Student: A phenylalanine in a loop of this TATA-box-binding protein, from a Hadesarchaea archaeon, meets several aromatic rings of an antibody Fv.

Target: MVVSVTYEGTKFNLEKLATIDGTRYDSENFPGVVYKSELPRAAFLIFSSGKMNCVGVKSIEDAKLAIKRLTRKLRPAW

Starting Fv: VH: EVHLQQSGPELVKPGASVKMSCKTSGYDFLEYSMHWMKQSHGKSLEWIGGIYPIYGYGTYNQKFKVRATLTVGRSSSTAYMDLRSLTSEDSAVYYCVRGELPGDYGFDVWGAGTTVTVSS VL: DIVLTQSPGSLTVSLGQRATISCRASESKKNGWGNDVHWYQQKPGQSPKLLIYRASKLAFGIPARFNGSGSGTDFALTINPVEADDVATYFCQQDYNFIETFGGGTKLEIK

Modelled complex:
């Protein structure tokens, strides 16, 4: 399933996010940071605009958990 | 059953454009990426580009970037490729191919291909 | 740009024997995702079919006689035992910083 989140009034520093383990970023080839979660299994597409897509989760409960965990990881790079 | 239905063969003259389609079924179109591959007769595969239907962004092989445009119709679950300024070197089979996010799981479902023939 | 070099270009084996196909990447870049290759089979007149992903994992419905191995820049596909149905061209492929690259292919024939 796909779950979209937007952090109102927030911009992500993608270069800072790319220093976090499990991220992939190359601004010449893709405008967002891709992050792979293993538990629960999910992929995240994270954009400087504050938009984030959680893809491949099995339930809304798992999506909420994965988003919460990732949001905690992202805070130092806001 | 996951299926990628590609549009029919194209016979065109040099300098023309073609727009080919890839209609998907049997899966959530927004959960996967869609890619386009070129294969000239007897040769290897060449990646043209990929698109993420969830927001419509395309990433391109630099060789094709100025002549190829990837788009999607989300409501129709259909991917498109517009290839412009064709030459005889563009005569090939073109595949649409499904990729899994985050993008390191390979390409698990392939269309049957659209044959493009460019002749004078 | 990354280059994937397959060897050999063609291979002829007897039924029941082992076939090994090599794929070498020109670069390896650490980014938390690895540089693992994927393997495809293409029979004459057909679309490619995913055999192995992330170097060593069997794709859905692929028989266990197909085996992938390797890491870094050196990867291999092993078919053991080779069956008549395996006559095809085999390609390796890699995602490297969102860019997709294929090897030149290896044609497998049965004597």
């Amino acid at each position: 399933m796909v779950v979209s989140v937007t952090y109102e009034g927030t911009k992500f520093n993608l270069e800072k996010l790319a220093t976090i383990d499990g991220t992939r970023y190359d601004s010449e080839n893709f405008p967002g940071v891709v992050y792979k979660s293993e538990l629960p299994r999910a992929a995240f597409l994270i954009f400087s605009s504050g938009k984030m897509n959680c893809v491949g989760v099995k339930s809304i409960e798992d999506a909420k958990l994965a988003i919460k965990r990732l949001t905690r990881k992202l805070r130092p790079a806001w | 059953e996951v299926h990628l239905q590609q549009s029919g063969p194209e016979l065109v003259k040099p300098g023309a454009s073609v727009k080919m389609s890839c209609k998907t079924s049997g899966y959530d179109f927004l959960e996967y990426s869609m890619h386009w591959m070129k294969q000239s007769h007897g040769k290897s595969l060449e990646w043209i580009g990929g698109i993420y239907p969830i927001y419509g962004y395309g990433t391109y092989n630099q060789k094709f970037k100025v002549r190829a445009t990837l788009t999607v119709g989300r409501s129709s679950s259909t991917a498109y490729m517009d290839l412009r300024s064709l030459t005889s070197e563009d005569s090939a089979v073109y595949y649409c191919v499904r990729g899994e996010l985050p993008g390191d799981y390979g390409f698990d479902v392939w269309g049957a291909g659209t044959t493009v023939t460019v002749s004078s | 740009d990354i280059v994937l070099t397959q060897s050999p270009g063609s291979l002829t084996v007897s039924l029941g024997q082992r076939a090994t196909i090599s794929c070498r990447a020109s670069e390896s870049k650490k980014n938390g995702w690895g540089n693992d290759v994927h393997w495809y089979q293409q029979k004459p007149g057909q679309s490619p079919k995913l055999l192995i992903y992330r170097a060593s994992k069997l794709a859905f419905g692929i028989p266990a006689r197909f085996n992938g191995s390797g890491s870094g820049t050196d990867f291999a596909l092993t078919i053991n035992p080779v069956e008549a149905d395996d006559v095809a061209t085999y390609f390796c492929q890699q995602d490297y910083n969102f860019i997709e690259t294929f090897g030149g292919g290896t044609k497998l024939e049965i004597k």

Tutor: That is Phe30. Numbering is sequential along each chain; H: and L: mark the antibody's heavy and light chains, and target residues have no prefix. All structures and binding outcomes here are computed, not measured. Each mutant is built on and compared with the reference, the best design so far.

Student: H:Ile54 touches Val2 and Asn53, and H:Leu101 touches Val55. Tighter or looser after H:I54V/H:L101I?

Tutor: Predicted to be much tighter, so this becomes the reference. H:Val54 keeps Asn53, while H:Ile101 adds Leu45. These β-branched side chains may fit the target's strands better, though neither earns the credit alone.

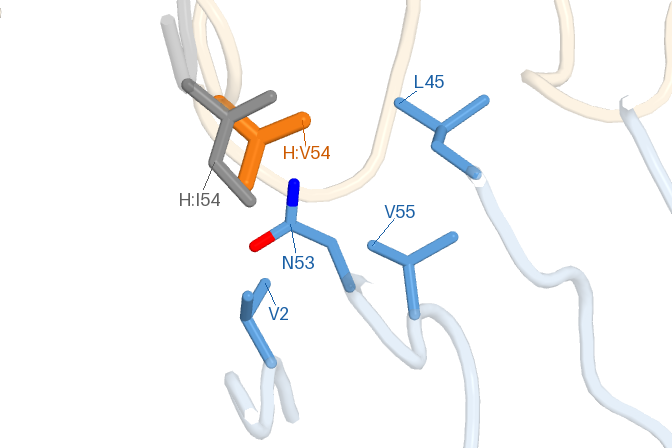
H:I54V near Val2, Asn53 and Val55, with the old side chain gray, the new one orange and target residues blue. In every panel, a dashed line is a polar contact in that particular model; the text counts only contacts that most of the models share.

Student: H:Thr59 hydrogen-bonds to the Asn29 backbone; L:Gly32 has no steady contact. Is H:T59I/L:G32F tolerated?

Tutor: Yes, with predicted affinity about unchanged, so the reference stays. H:Ile59 loses the bond but reaches Phe30, and L:Phe32 meets Asp21 and Gly22. Packing may offset the loss.

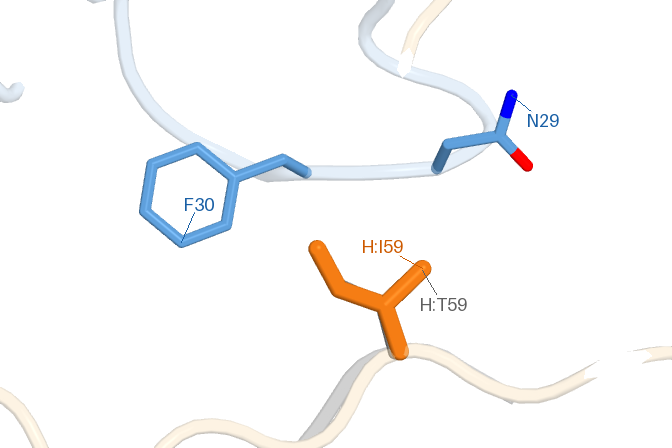
H:T59I beside Asn29 and Phe30.

Student: L:Phe98 nestles among Arg24, Tyr25, Asp26, Asn29, Phe30 and Val34. Does H:T59L/L:F98W improve or spoil binding?

Tutor: It spoils predicted binding. L:Trp98 loses Tyr25 and Asp26, and H:Leu59 cannot make threonine's hydrogen bond. The larger ring probably fits this loop poorly.

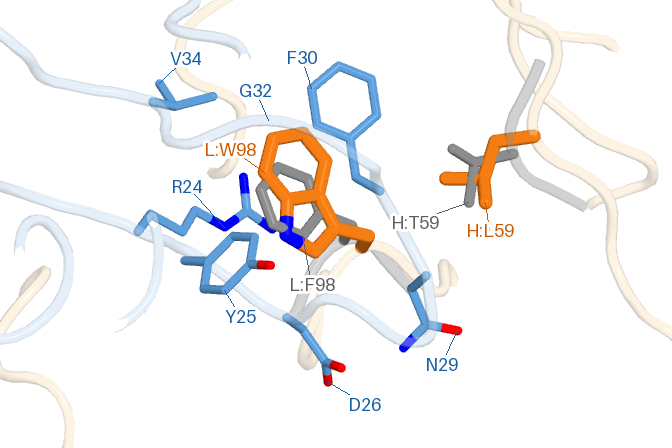
H:T59L/L:F98W along the loop from Arg24 to Val34.

Student: H:Tyr52 rests on Phe30 and Leu45, H:Tyr55 on Phe30 and Phe47. Tighter or looser with H:Y52N/H:Y55W?

Tutor: Far looser in the prediction. H:Asn52 only grazes Leu45. H:Trp55 keeps Phe47, reaches Lys51 and hydrogen-bonds to Asn53, but both positions leave Phe30, a likely cause.

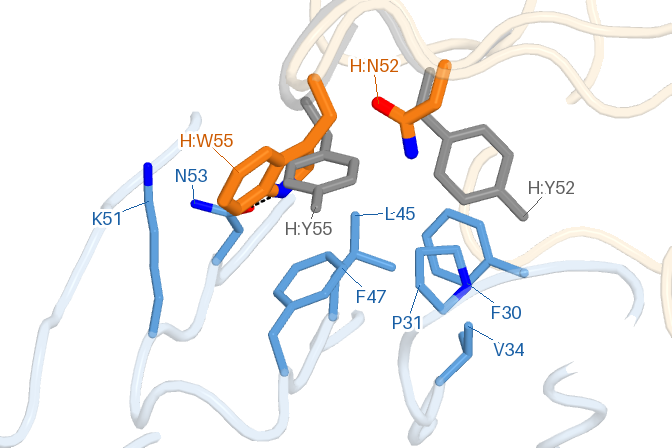
H:Y52N/H:Y55W near Phe30, Leu45, Phe47 and Asn53.

Student: Returning to the threonine on Asn29 and the phenylalanine in the loop, is H:T59N/L:F98W tolerated?

Tutor: No, predicted affinity falls. H:Asn59 hardly reaches Asn29, and L:Trp98 again misses Tyr25 and Asp26. The tryptophan is a shared suspect, but both mutants carrying it also lose the threonine's bond.

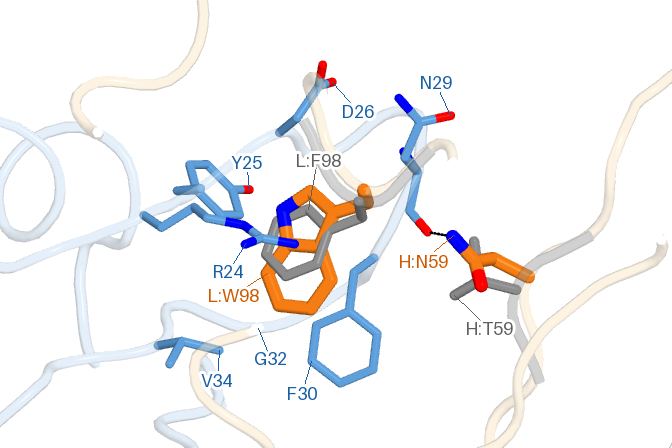
H:T59N/L:F98W near Tyr25, Asp26 and Asn29.

Student: H:Tyr52 covers Phe30 and Leu45, and H:Val54 touches Asn53. Does H:Y52W/H:V54I help or harm?

Tutor: It is expected to harm binding. H:Trp52 adds Val34 and H:Ile54 trades Asn53 for Val2, while H:Tyr55 loses Phe30. Extra bulk may disturb the neighboring ring.

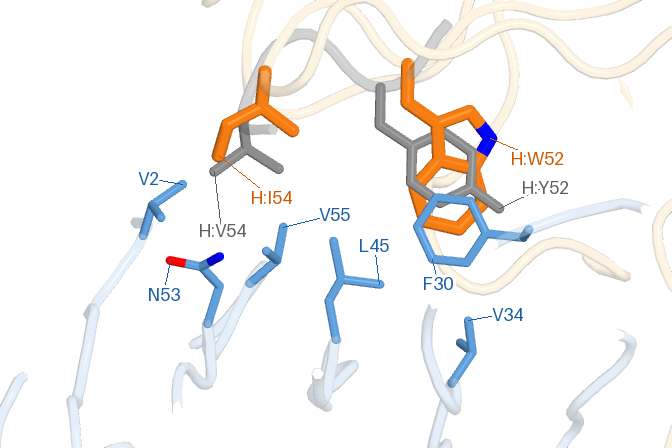
H:Y52W/H:V54I near Val2, Phe30, Val34 and Leu45.

Student: L:Asn31 only brushes Thr23 and Arg24. Tighter or looser when it changes along with that tyrosine, in H:Y52N/L:N31S?

Tutor: Looser, as modelled. L:Ser31 has no steady contact, and both H:Asn52 and H:Tyr55 are off Phe30. Lost aromatic packing seems the likelier cause.

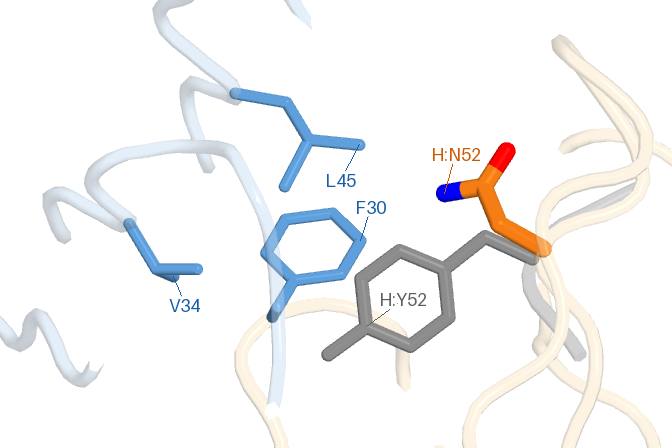
H:Y52N near Phe30, Val34 and Leu45.

Student: H:Tyr105 lies against Arg41, and L:Ile99 against Asn29. Does affinity survive H:Y105G/L:I99S?

Tutor: No, it is predicted to drop. Both contacts vanish, as does H:Thr59's hydrogen bond. The small replacements presumably cannot reach the target.

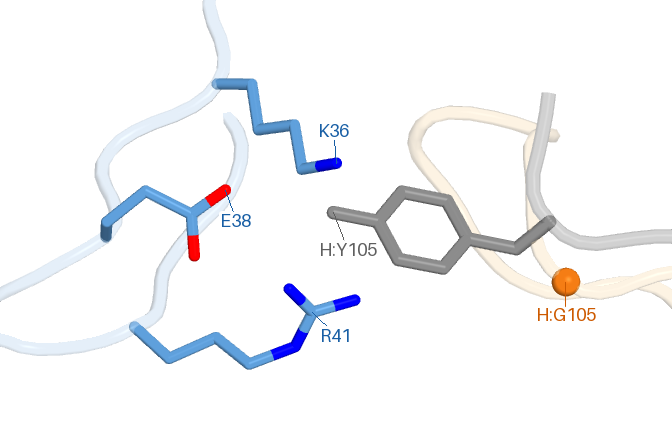
H:Y105G near Lys36, Glu38 and Arg41.

Student: H:Gly103 skims Arg24, while L:Phe98 fills the neighboring loop. Does H:G103N/L:F98P improve or spoil things?

Tutor: It spoils computed binding badly. H:Asn103 still skims Arg24, but L:Pro98 retains only Asn29. Proline probably leaves the phenyl ring's space empty.

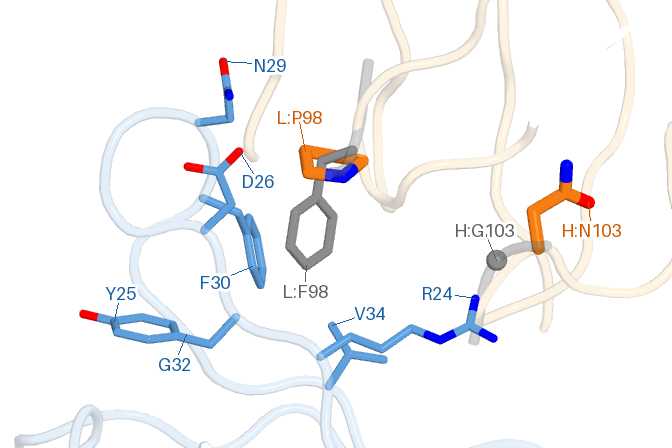
H:G103N/L:F98P near Arg24, Asn29, Phe30 and Val34.

Student: H:Glu31 touches Met1 and Val2, bonding to the Met1 backbone; H:Tyr55 lies on Phe30 and Phe47. Tighter or looser after H:E31T/H:Y55H?

Tutor: Neither, really, in the prediction, so the reference stays. H:Thr31 loses the bond but packs against Met1 and Val55. H:His55 keeps both phenylalanines, suggesting a smaller ring can serve there.

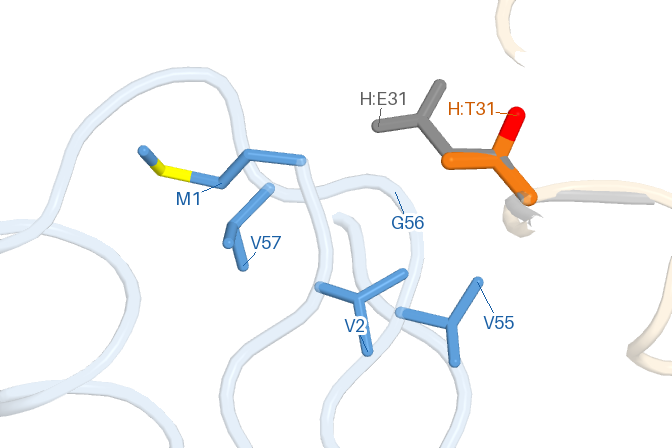
H:E31T near Met1, Val2 and Val55.

Student: Is H:T59D/L:F98N tolerated, replacing the threonine bonded to Asn29 and the ring beside Phe30?

Tutor: No, predicted affinity falls sharply. No reliable pose emerges, so the new contacts are unknown. A small polar residue plausibly cannot replace the ring's packing.

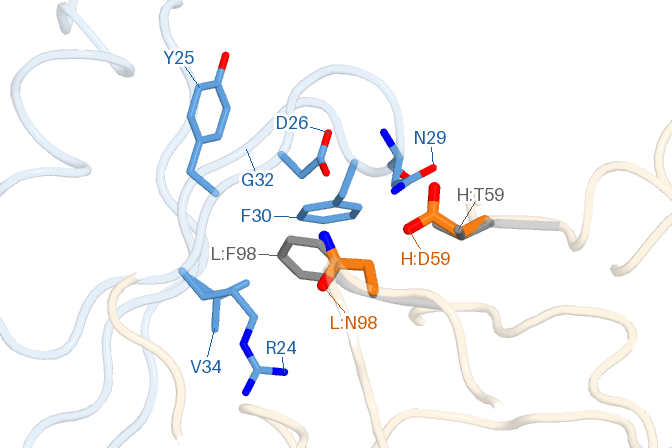
H:T59D/L:F98N laid onto the reference's pose, near Asn29, Phe30 and Val34.

Student: Does H:Y52S/L:N31S help or harm, given the tyrosine's hold on Phe30 and Leu45 and the asparagine's light touch on Thr23 and Arg24?

Tutor: It harms modelled binding. H:Ser52 loses Phe30 and scarcely meets Leu45; L:Ser31 just grazes Arg24. With both smaller and larger replacements faring worse, tyrosine seems well sized, though it never changes alone.

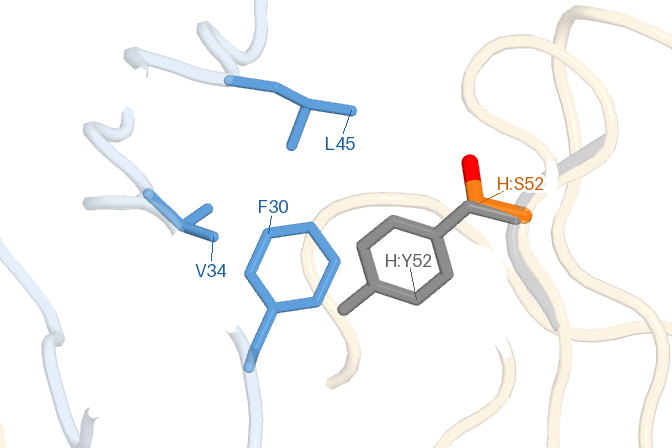
H:Y52S near Phe30, Val34 and Leu45.

Student: H:Glu31 bonds to Met1, and H:Tyr57 leans on Phe30 and Pro31. Tighter or looser with H:E31D/H:Y57H?

Tutor: Predicted tighter, and this is the new reference. H:Asp31 hydrogen-bonds to the backbones of both Met1 and Gly56, while H:His57 makes only faint contact. The shorter acid may be better placed to bridge the two strands.

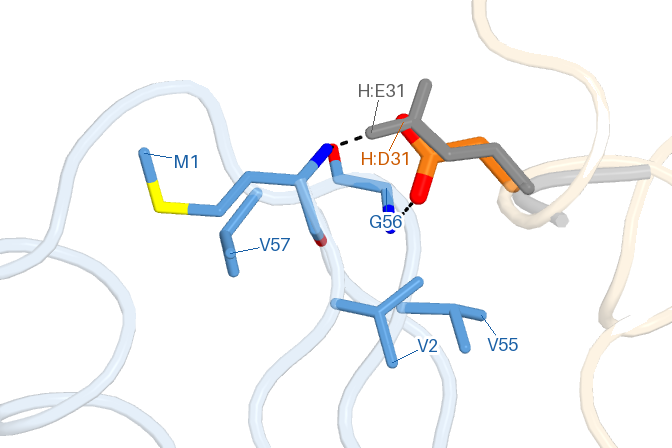
H:E31D near Met1, Val2 and Gly56.

Student: L:Asn97 hydrogen-bonds to Asp26, and H:Thr59 to Asn29. Is H:T59A/L:N97Y tolerated?

Tutor: No, expected affinity declines. L:Tyr97 still touches Asp26 and keeps its backbone bond to Asn29, but H:Ala59 barely reaches that residue. Both side-chain hydrogen bonds disappear, which may explain the decline.

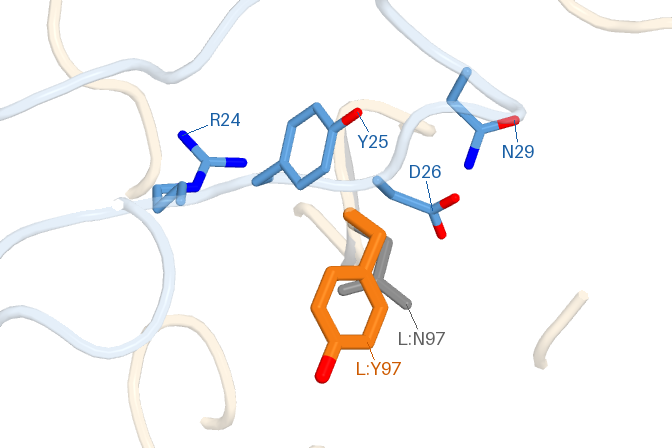
L:N97Y near Asp26 and Asn29.

Student: H:Asp104 now grazes Arg24, and L:Arg54 sits near the like-charged Lys36. Does H:D104F/L:R54Y improve or spoil binding?

Tutor: It spoils it, by prediction. H:Phe104 packs against Arg24 and Lys36, and L:Tyr54 makes no steady contact. Losing an acid beside two basic residues may outweigh the added packing and relieved repulsion.

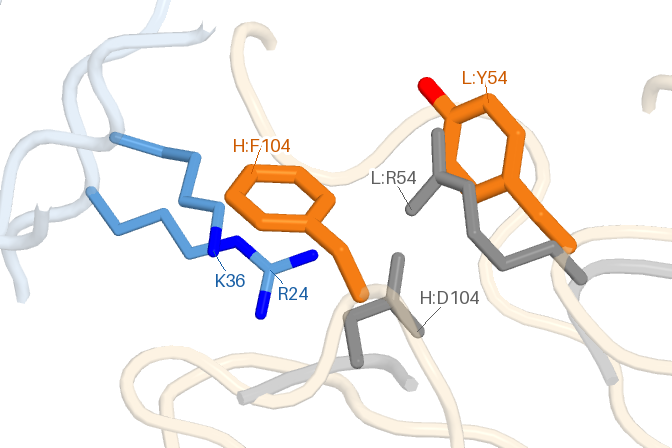
H:D104F/L:R54Y near Arg24 and Lys36.

Student: H:Thr59 holds the Asn29 backbone, and L:Phe98 contacts Arg24 among its neighbors. Tighter or looser after H:T59S/L:F98D?

Tutor: Much looser, as computed. H:Ser59 preserves the hydrogen bond, pointing suspicion at L:Asp98. It forms a salt bridge with Arg24, but the ring's packing goes, along with L:Asn97's bonds. Charge seems a poor substitute for shape here.

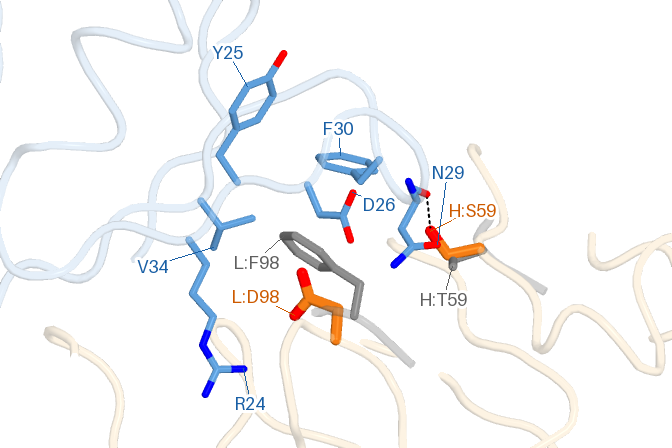
H:T59S/L:F98D near Arg24, Asp26, Asn29 and Phe30.

Student: L:Gly32 brushes Gly22 and Thr23, and L:Ile99 touches Asn29. Is L:G32D/L:I99F tolerated?

Tutor: No, predicted affinity is lost. L:Asp32 forms a salt bridge with Arg24, but L:Phe99 loses Asn29. That exposed bridge may be worth less than the lost packing.

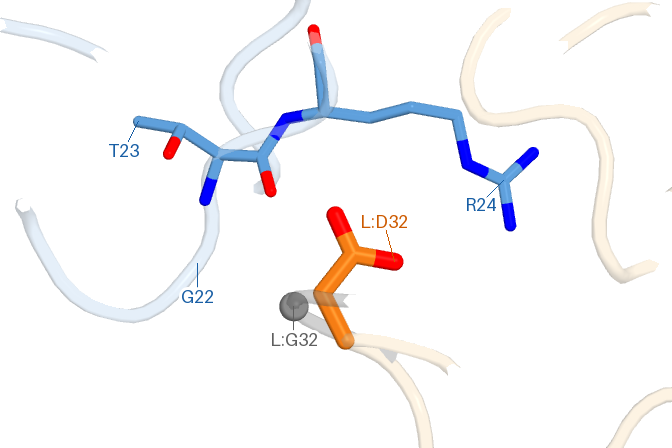
L:G32D near Gly22, Thr23 and Arg24.

Student: H:Gly103 skims Arg24, and L:Gly34 has no steady contact. Does H:G103E/L:G34S help or harm?

Tutor: It improves predicted binding and becomes the reference. Neither new residue steadily touches the target, so direct contacts do not explain it. H:Pro102 and L:Gly32 gain contacts with Arg24, while H:Ile101 and L:Trp33 lose some elsewhere. Replacing glycines may steady the loops, and the acid may suit the basic surface nearby.

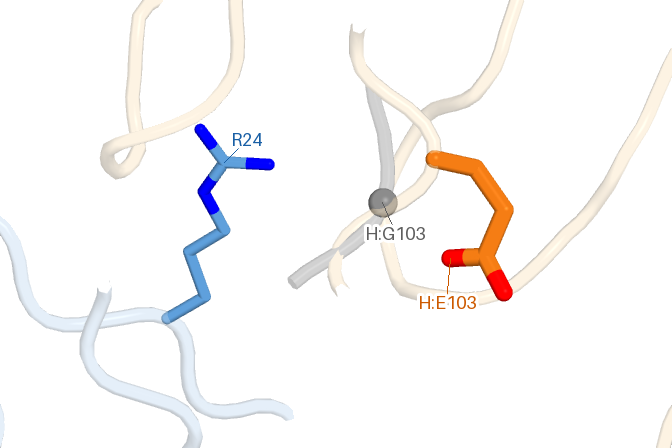
H:G103E near Arg24.

Student: Which design is best overall?

Tutor: That one, carrying H:E31D/H:I54V/H:Y57H/H:L101I/H:G103E/L:G34S. Its modelled interface is confident, and it is predicted to bind far better than the starting Fv.

Final Fv: VH: EVHLQQSGPELVKPGASVKMSCKTSGYDFLDYSMHWMKQSHGKSLEWIGGIYPVYGHGTYNQKFKVRATLTVGRSSSTAYMDLRSLTSEDSAVYYCVRGEIPEDYGFDVWGAGTTVTVSS VL: DIVLTQSPGSLTVSLGQRATISCRASESKKNGWSNDVHWYQQKPGQSPKLLIYRASKLAFGIPARFNGSGSGTDFALTINPVEADDVATYFCQQDYNFIETFGGGTKLEIK

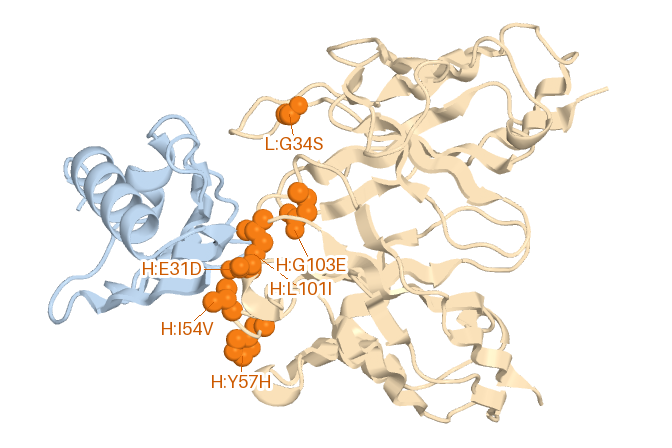
The final complex, with the target pale blue, the binder pale orange and side chains that differ from the start as orange spheres.

Student: What does this target want from a binder?

Tutor: The predictions favor rings around Phe30: phenylalanine at L:98, tyrosine at H:52, and tyrosine or perhaps histidine at H:55. Along that loop, they favor a small hydroxyl at H:59 and isoleucine at L:99 for Asn29, with asparagine at L:97 for Asp26.

On the strands, they favor valine at H:54, isoleucine at H:101, and aspartate at H:31 bonding to Met1 and Gly56. The basic patch of Arg24, Lys36 and Arg41 is met by acids at H:100 and H:104 and tyrosine at H:105.

The changes come in pairs, so individual preferences remain inferences. Still, the predictions argue against resizing L:Phe98 or H:Tyr52, removing H:Asp104's charge, and giving up close packing to gain a salt bridge.